# Shaping a minibinder for dihydroneopterin aldolase

The binder covers one face of a helix and parts of the neighboring strands on dihydroneopterin aldolase from Methanomicrobia, a surface that mixes charged and nonpolar side chains.

Target sequence: MKDNDRDRDRDRDRDRDKAIFEAGIKLGALYHQFLGTPVSTETAESLETAIKRSVSLQPWVSAVEVKIDREKVLRAQEKGRGTESPKKFKYCELSGEMLDVKVVVLRGQVEVQARVKYEEELAYPLMRLEKVAFKSPPKNLKNSSTKSNASGRTTKTA

Starting binder, 66 residues: MTRLEFLFEDVISDPSVTRRERRFLRMLLFMYRTGGMSPSDVFFLVAASAIVSDRVFARLYDFIDS

In silico complex, binder last:
Amino acid sequence: MKDNDRDRDRDRDRDRDKAIFEAGIKLGALYHQFLGTPVSTETAESLETAIKRSVSLQPWVSAVEVKIDREKVLRAQEKGRGTESPKKFKYCELSGEMLDVKVVVLRGQVEVQARVKYEEELAYPLMRLEKVAFKSPPKNLKNSSTKSNASGRTTKTA
Amino acid sequence: MTRLEFLFEDVISDPSVTRRERRFLRMLLFMYRTGGMSPSDVFFLVAASAIVSDRVFARLYDFIDS
């Protein structure tokens, strides 16, 4: 009977797609929520930390990495000068081209790593999935269970 | 027409969808039809865009469950 195999495949596909969807929600929320926030080269590190800690509170988020491009921040501060702006613009507004963000979602047995980074060649903040994986099976192998009739076979997975 | 394409055409036709949402969904549908994206890529990009309303998110979530 092949119905159990089809049901198991459908369940795995659904779980994977849900985890991917959640990773998208988290990455998108993070990326858009902080646009327009005042930032300077002096405050960028504090802002990176604040964003990382805030997003890490979200459900299923297991890791967050945030990098704000200081060169782009500096340029944006200088552009706020207009024709003869004073050097005294103390900040610019955080923009999408400044952000390099990675979020790791662990939902059930599915790990998803998603990233947004501005791609200079495309002139676009490229959002993509970097990894989608099921967690490693138990080290007793996929054939073994509590009913273990396939002893002696062991698969190590990361 | 795939189930995902049918869903997108239905959402795009909904008058309550904003012009920005509709334009975004049309772009994704085009990329999907031309073979540039998997269904998983579509789910991810819709979710990550933060452009679509909660109602559209819910429809996609229900689609994944169906």

The binder meets this surface mainly through its third and fourth helices. Every structure and outcome here is a computed prediction, with nothing measured in a lab. Each mutant changes binder residues in the incumbent, the best design so far, and is compared with it.

## Arginine in place of Pro39

Pro39, in helix 3, makes no consistent contact with the target. What does arginine do here?

Result: The change is predicted to stabilize the complex, and this mutant becomes the incumbent. Arg39 forms a salt bridge with target Asp17, which probably outweighs its closeness to the target's positive Arg16. Binder Ile64 also gains contact with target Arg14, while binder Ser40 loses its hydrogen bond to Asp17.

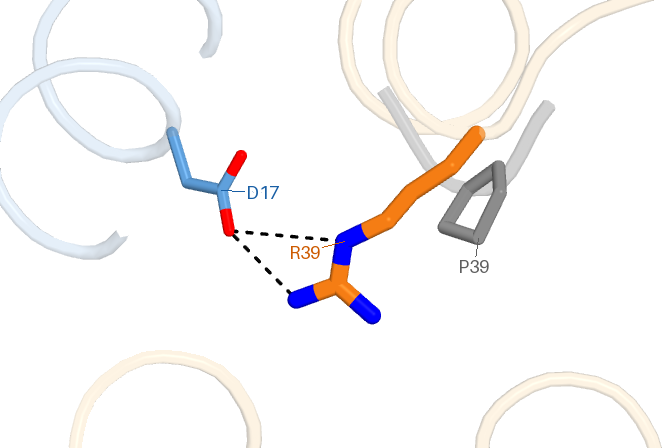
Arginine in place of Pro39 near target Asp17, with the old side chain gray, the new one orange and the target blue. Only one of the repeated predictions is pictured each time, with dashes for its possible hydrogen bonds; the text goes by what most predictions agree on, which may be fewer bonds.

## Asparagine in place of Ala48

Ala48, in helix 3, rests against target Gly24. How does a larger, polar asparagine fare?

Result: It is predicted to destabilize the complex greatly, so alanine stays. The binder can no longer be placed reliably. Glycine lets a neighboring helix come very close, probably leaving little room for an amide.

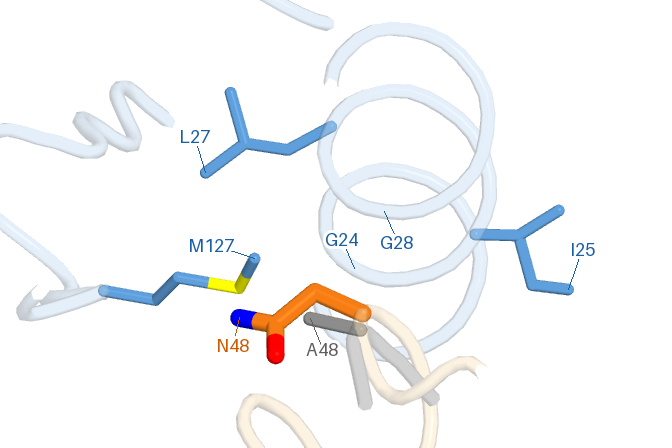
Asparagine in place of Ala48, overlaid on the incumbent's pose near target Gly24, Leu27 and Met127.

## Glutamine in place of both Ala48 and Ile64

Ala48 touches target Gly24, while Ile64, in helix 4, touches target Arg14, Asp17, Lys18 and Phe21. What if both become glutamine?

Result: Strong destabilization is predicted, and neither change is kept. No dependable pose emerges. Crowding at 48 and lost nonpolar packing at 64 are both plausible, but cannot be separated.

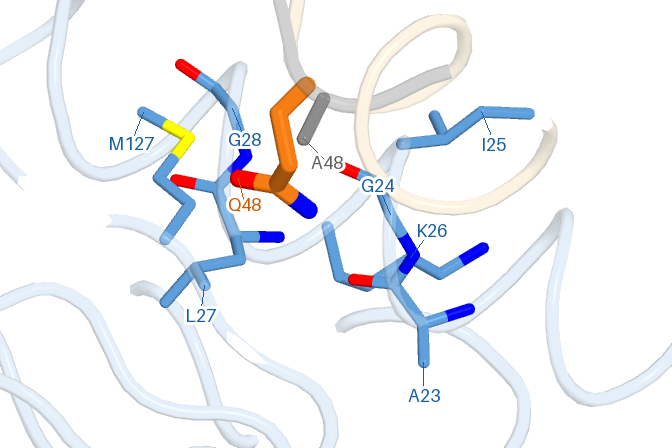
Glutamine in place of Ala48, overlaid on the incumbent's pose near target Gly24, Leu27 and Met127.

## Phenylalanine in place of Ser40

Ser40, in helix 3, only grazes target Arg16, Ile20 and Leu129. What comes of an aromatic ring here?

Result: The ring is predicted to destabilize the complex, and serine stays. Phe40 lies against Arg16 and Ile20, so the added contact does not explain the outcome.

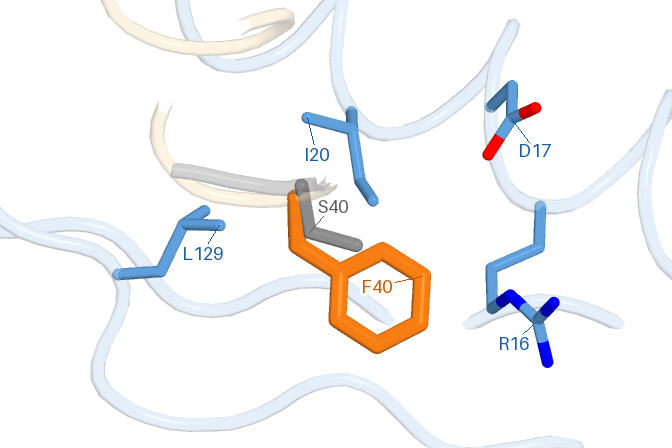
Phenylalanine in place of Ser40, with target Arg16, Asp17, Ile20 and Leu129.

## Glutamate in place of Phe44

Phe44, in helix 3, touches Ala23, Gly24 and Leu27 on the target's helix and Ala114, Met127, Arg128 and Leu129 on its strands. How does glutamate compare?

Result: This mutant is predicted to destabilize the complex severely and is dropped. Its placement is uncertain. A charge is probably costly to bury in this largely nonpolar pocket, and the ring's packing is gone.

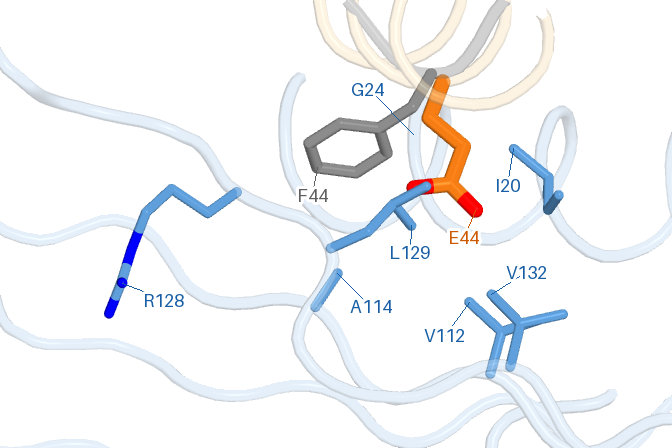
Glutamate in place of Phe44, overlaid on the incumbent's pose near target Gly24, Ala114 and Leu129.

## Threonine in place of Asp65

Asp65, in helix 4, forms salt bridges with target Arg14 and Lys18. What happens with neutral threonine?

Result: The prediction is a less stable complex, so aspartate remains. Thr65 touches Lys18, and binder Ile64 loses contact with Arg14. The missing charge pairing is the likely cause.

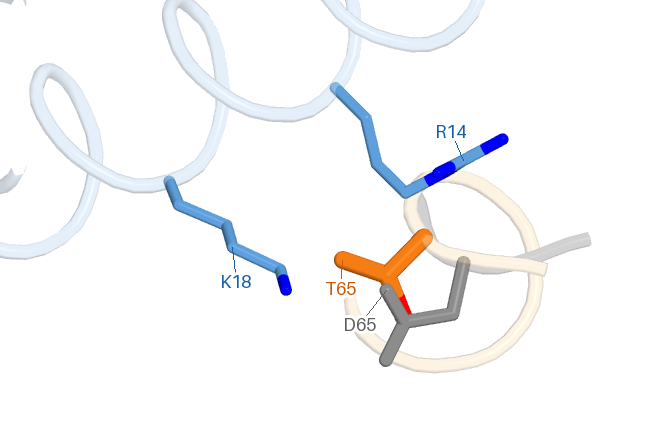
Threonine in place of Asp65, with target Arg14 and Lys18.

## Leucine in place of Ala47, glutamate in place of Ala48

Both helix 3 alanines touch target Gly24, and Ala47 also meets target Phe21. What do leucine and glutamate do together?

Result: They are predicted to destabilize the complex greatly and are discarded. The binder has no reliable pose. Extra bulk may force the helices apart, though neither change can be blamed alone.

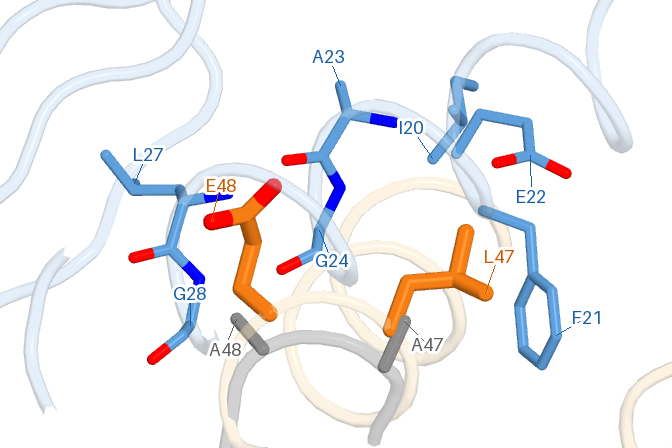
Leucine and glutamate in place of Ala47 and Ala48, overlaid on the incumbent's pose near target Phe21 and Gly24.

## Valine in place of Ser40

Ser40 lightly brushes target Arg16, Ile20 and Leu129. Does compact, nonpolar valine suit this spot?

Result: Valine is predicted to destabilize the complex, so the incumbent stands. Val40 packs against all three residues, yet more contact again fails to help. The position may prefer something small and polar.

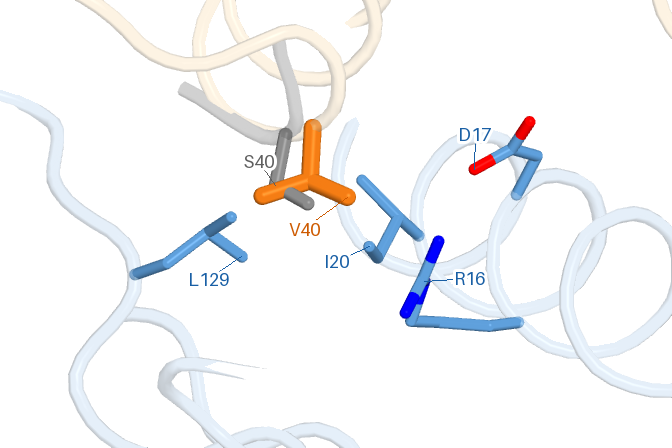
Valine in place of Ser40, with target Arg16, Asp17, Ile20 and Leu129.

## Methionine in place of Ala47

Ala47 sits against target Phe21 and Gly24. How is a long, flexible methionine received?

Result: A large loss of stability is predicted, and alanine is retained. No trustworthy pose is found, suggesting that even a flexible chain is too big here.

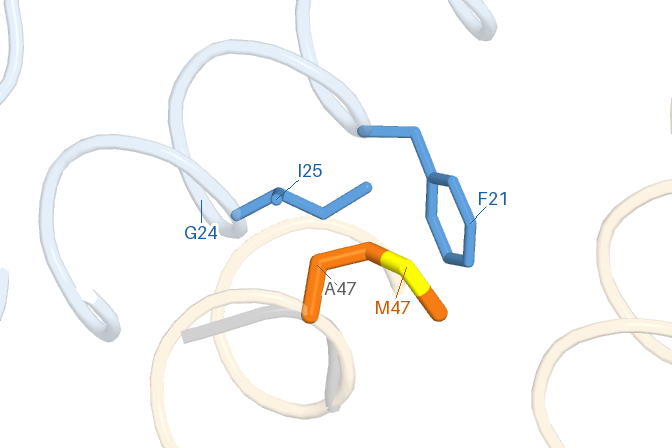
Methionine in place of Ala47, overlaid on the incumbent's pose near target Phe21, Gly24 and Ile25.

## Methionine in place of Arg39

Arg39 pairs with target Asp17 but lies near the like charge of target Arg16. What follows from an uncharged chain?

Result: Methionine is predicted to destabilize the complex, so arginine stays. Met39 scarcely reaches Asp17, supporting the idea that the salt bridge is worth the nearby repulsion.

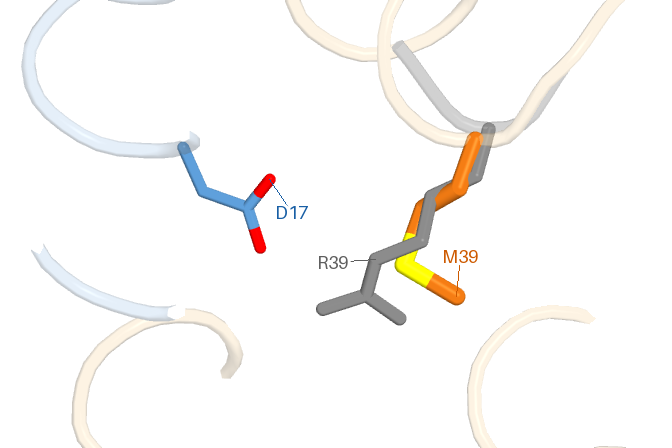
Methionine in place of Arg39, with target Asp17.

## Serine in place of Phe44

Phe44 spans the pocket between the target's helix and strands. Can small, uncharged serine stand in?

Result: Serine is predicted to destabilize the complex sharply and is not kept. The pose becomes uncertain. Since glutamate fares similarly, losing the large nonpolar ring is the likely shared cause.

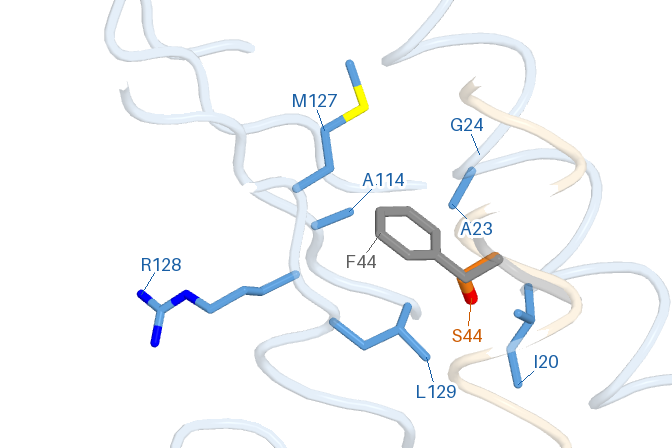
Serine in place of Phe44, overlaid on the incumbent's pose near target Gly24, Ala114, Met127 and Leu129.

## Asparagine in place of Asp65

Asp65 pairs with target Arg14 and Lys18. What if its shape is kept and its charge removed?

Result: The change is predicted to destabilize the complex, and aspartate stays. Asn65 hydrogen-bonds to Lys18, and binder Phe44 loses contact with target Ala23. As with threonine, a neutral contact seems a poor substitute for a salt bridge.

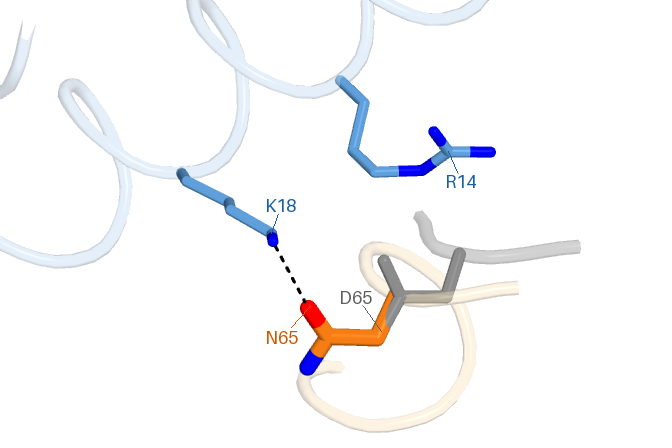
Asparagine in place of Asp65, with target Arg14 and Lys18.

## Alanine in place of Leu60

Leu60, in helix 4, leans on target Phe21. What does trimming it do?

Result: Predicted stability is about the same, and the incumbent keeps leucine. Ala60 still touches Phe21, though binder Ile64 loses target Arg14. The longer chain appears to add little.

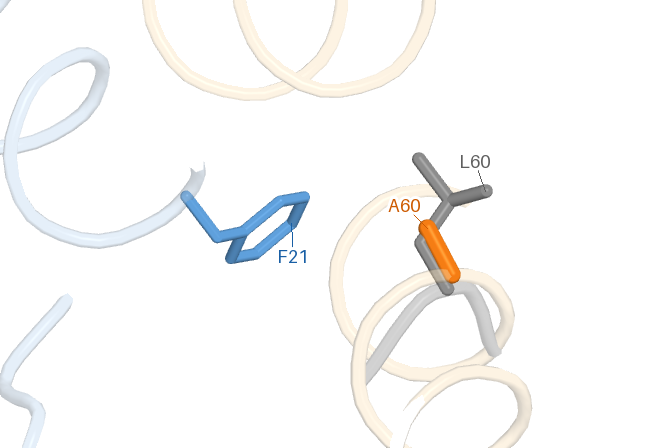
Alanine in place of Leu60 beside target Phe21, with the incumbent overlaid on the mutant's pose.

## Leucine in place of Phe43

Phe43, in helix 3, lies against target Asp17. How does a smaller, aliphatic leucine compare?

Result: Leucine is predicted to stabilize the complex, making this the new incumbent. Leu43 also touches Asp17, and binder Ile64 loses target Arg14, so the contacts do not explain the gain. A smaller chain may simply fit more easily.

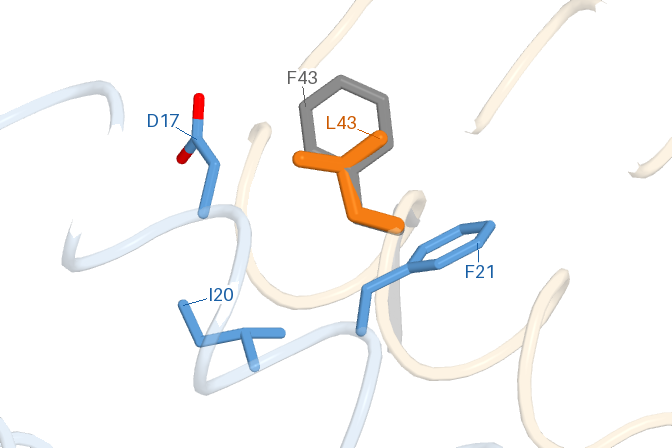
Leucine in place of Phe43, with target Asp17, Ile20 and Phe21.

## Phenylalanine in place of Ile64

Ile64 now touches target Asp17, Lys18 and Phe21. What happens when a ring takes its place?

Result: Destabilization is predicted, so isoleucine remains. Phe64 keeps Asp17 and Phe21 but loses Lys18, perhaps because a flat ring matches this surface less well than a branched chain.

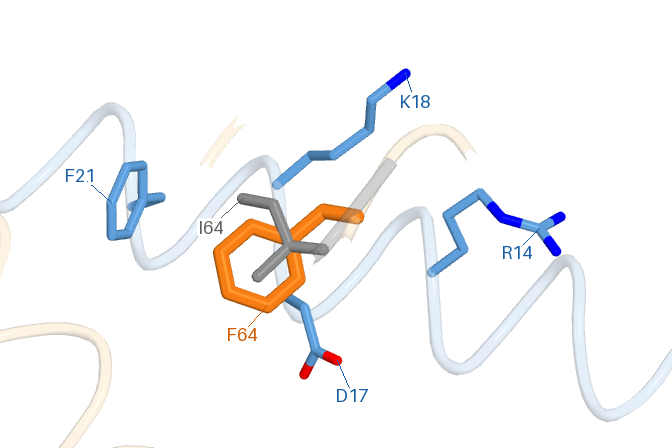
Phenylalanine in place of Ile64, with target Arg14, Asp17, Lys18 and Phe21.

## Leucine in place of Ala48

Ala48 still faces target Gly24. Does a nonpolar replacement behave differently from the polar ones?

Result: Leucine too is predicted to destabilize the complex greatly and is rejected. Leu48 touches target Gly24, Leu27 and Met127, and binder Leu43 gains target Phe21. The loss despite these contacts points to size as the common problem at 48.

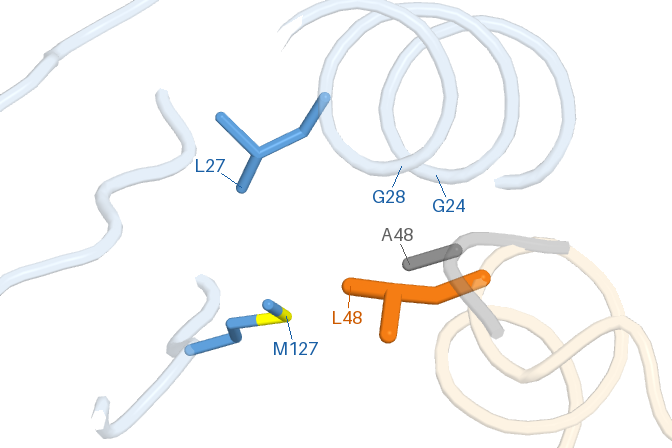
Leucine in place of Ala48, with target Gly24, Leu27, Gly28 and Met127.

## Lysine in place of Phe57, arginine in place of Tyr61

In helix 4, Phe57 touches target Phe21 and Ile25, and Tyr61 touches Phe21. What comes of trading both rings for positive charges?

Result: The pair is predicted to stabilize the complex greatly, and both changes enter the incumbent. Arg61 lies against Phe21 and adds a salt bridge to target Glu22. Lys57 only skims Phe21 and Ile25, while binder Ala47 gains contact with Ile25. The salt bridge is a plausible contributor, but neither change is tested alone.

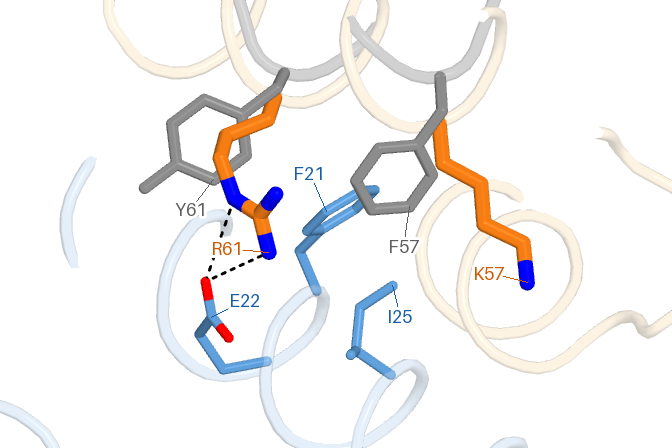
Lysine in place of Phe57 and arginine in place of Tyr61, with target Phe21, Glu22 and Ile25.

## Leucine in place of Ala50

Ala50, in a loop, touches target His32. How does this position respond to more bulk?

Result: The complex is predicted to be about as stable as before, so alanine stays. Leu50 also touches His32, suggesting spare room with little to gain from filling it.

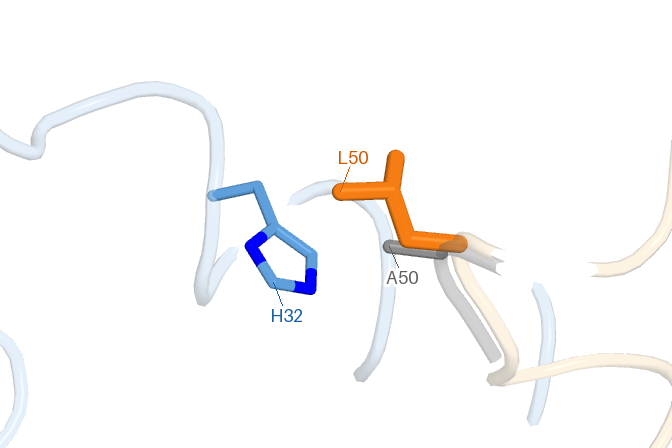
Leucine in place of Ala50, with target His32.

## Valine in place of Leu43

Leu43 rests on target Asp17. What does shortening it to valine do?

Result: Predicted stability is essentially unchanged, and leucine is kept. Val43 touches target Ile20 and Phe21 instead, apparently an even trade.

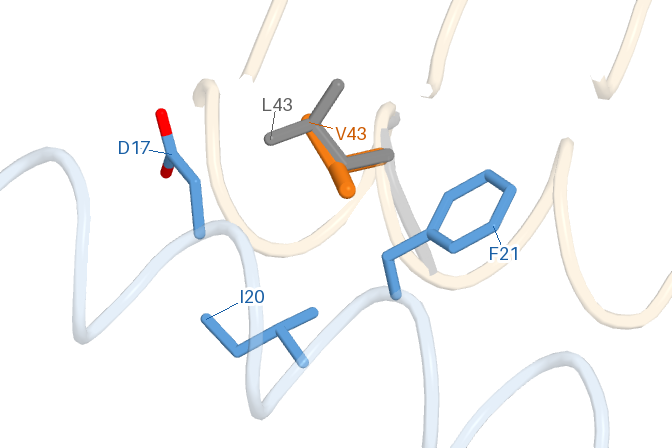
Valine in place of Leu43, with target Asp17, Ile20 and Phe21.

## The changes carried forward

The best design has arginine in place of Pro39, leucine in place of Phe43, lysine in place of Phe57 and arginine in place of Tyr61. Together they are predicted to stabilize the complex greatly relative to the start, with a confidently modelled interface.

Final binder: MTRLEFLFEDVISDPSVTRRERRFLRMLLFMYRTGGMSRSDVLFLVAASAIVSDRVKARLRDFIDS

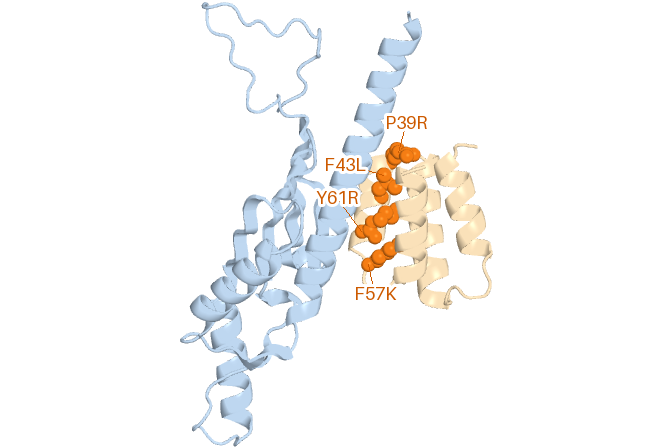
The whole final complex, with the target pale blue, the binder pale orange and side chains that differ from the start as orange spheres.

## What this target wants from a binder

The predictions favor a close-fitting nonpolar center on binder helix 3: phenylalanine at 44 for the pocket between the target's helix and strands, and alanines at 47 and 48 against target Gly24. Nearby, they favor leucine or valine at binder position 43 and isoleucine at 64.

Around that center, they favor complementary charges: binder Arg39 for target Asp17 and binder Asp65 for target Lys18. Binder Lys57 and Arg61 are favored as a pair, with the arginine reaching target Phe21 and Glu22. Binder positions 50 and 60 tolerate the size changes tried.

Above all, the predictions argue against enlarging binder residue 47 or 48, or making 44 polar. Smaller predicted penalties come from removing the charge at 39 or 65, putting phenylalanine at 64, or replacing Ser40 with a larger nonpolar residue.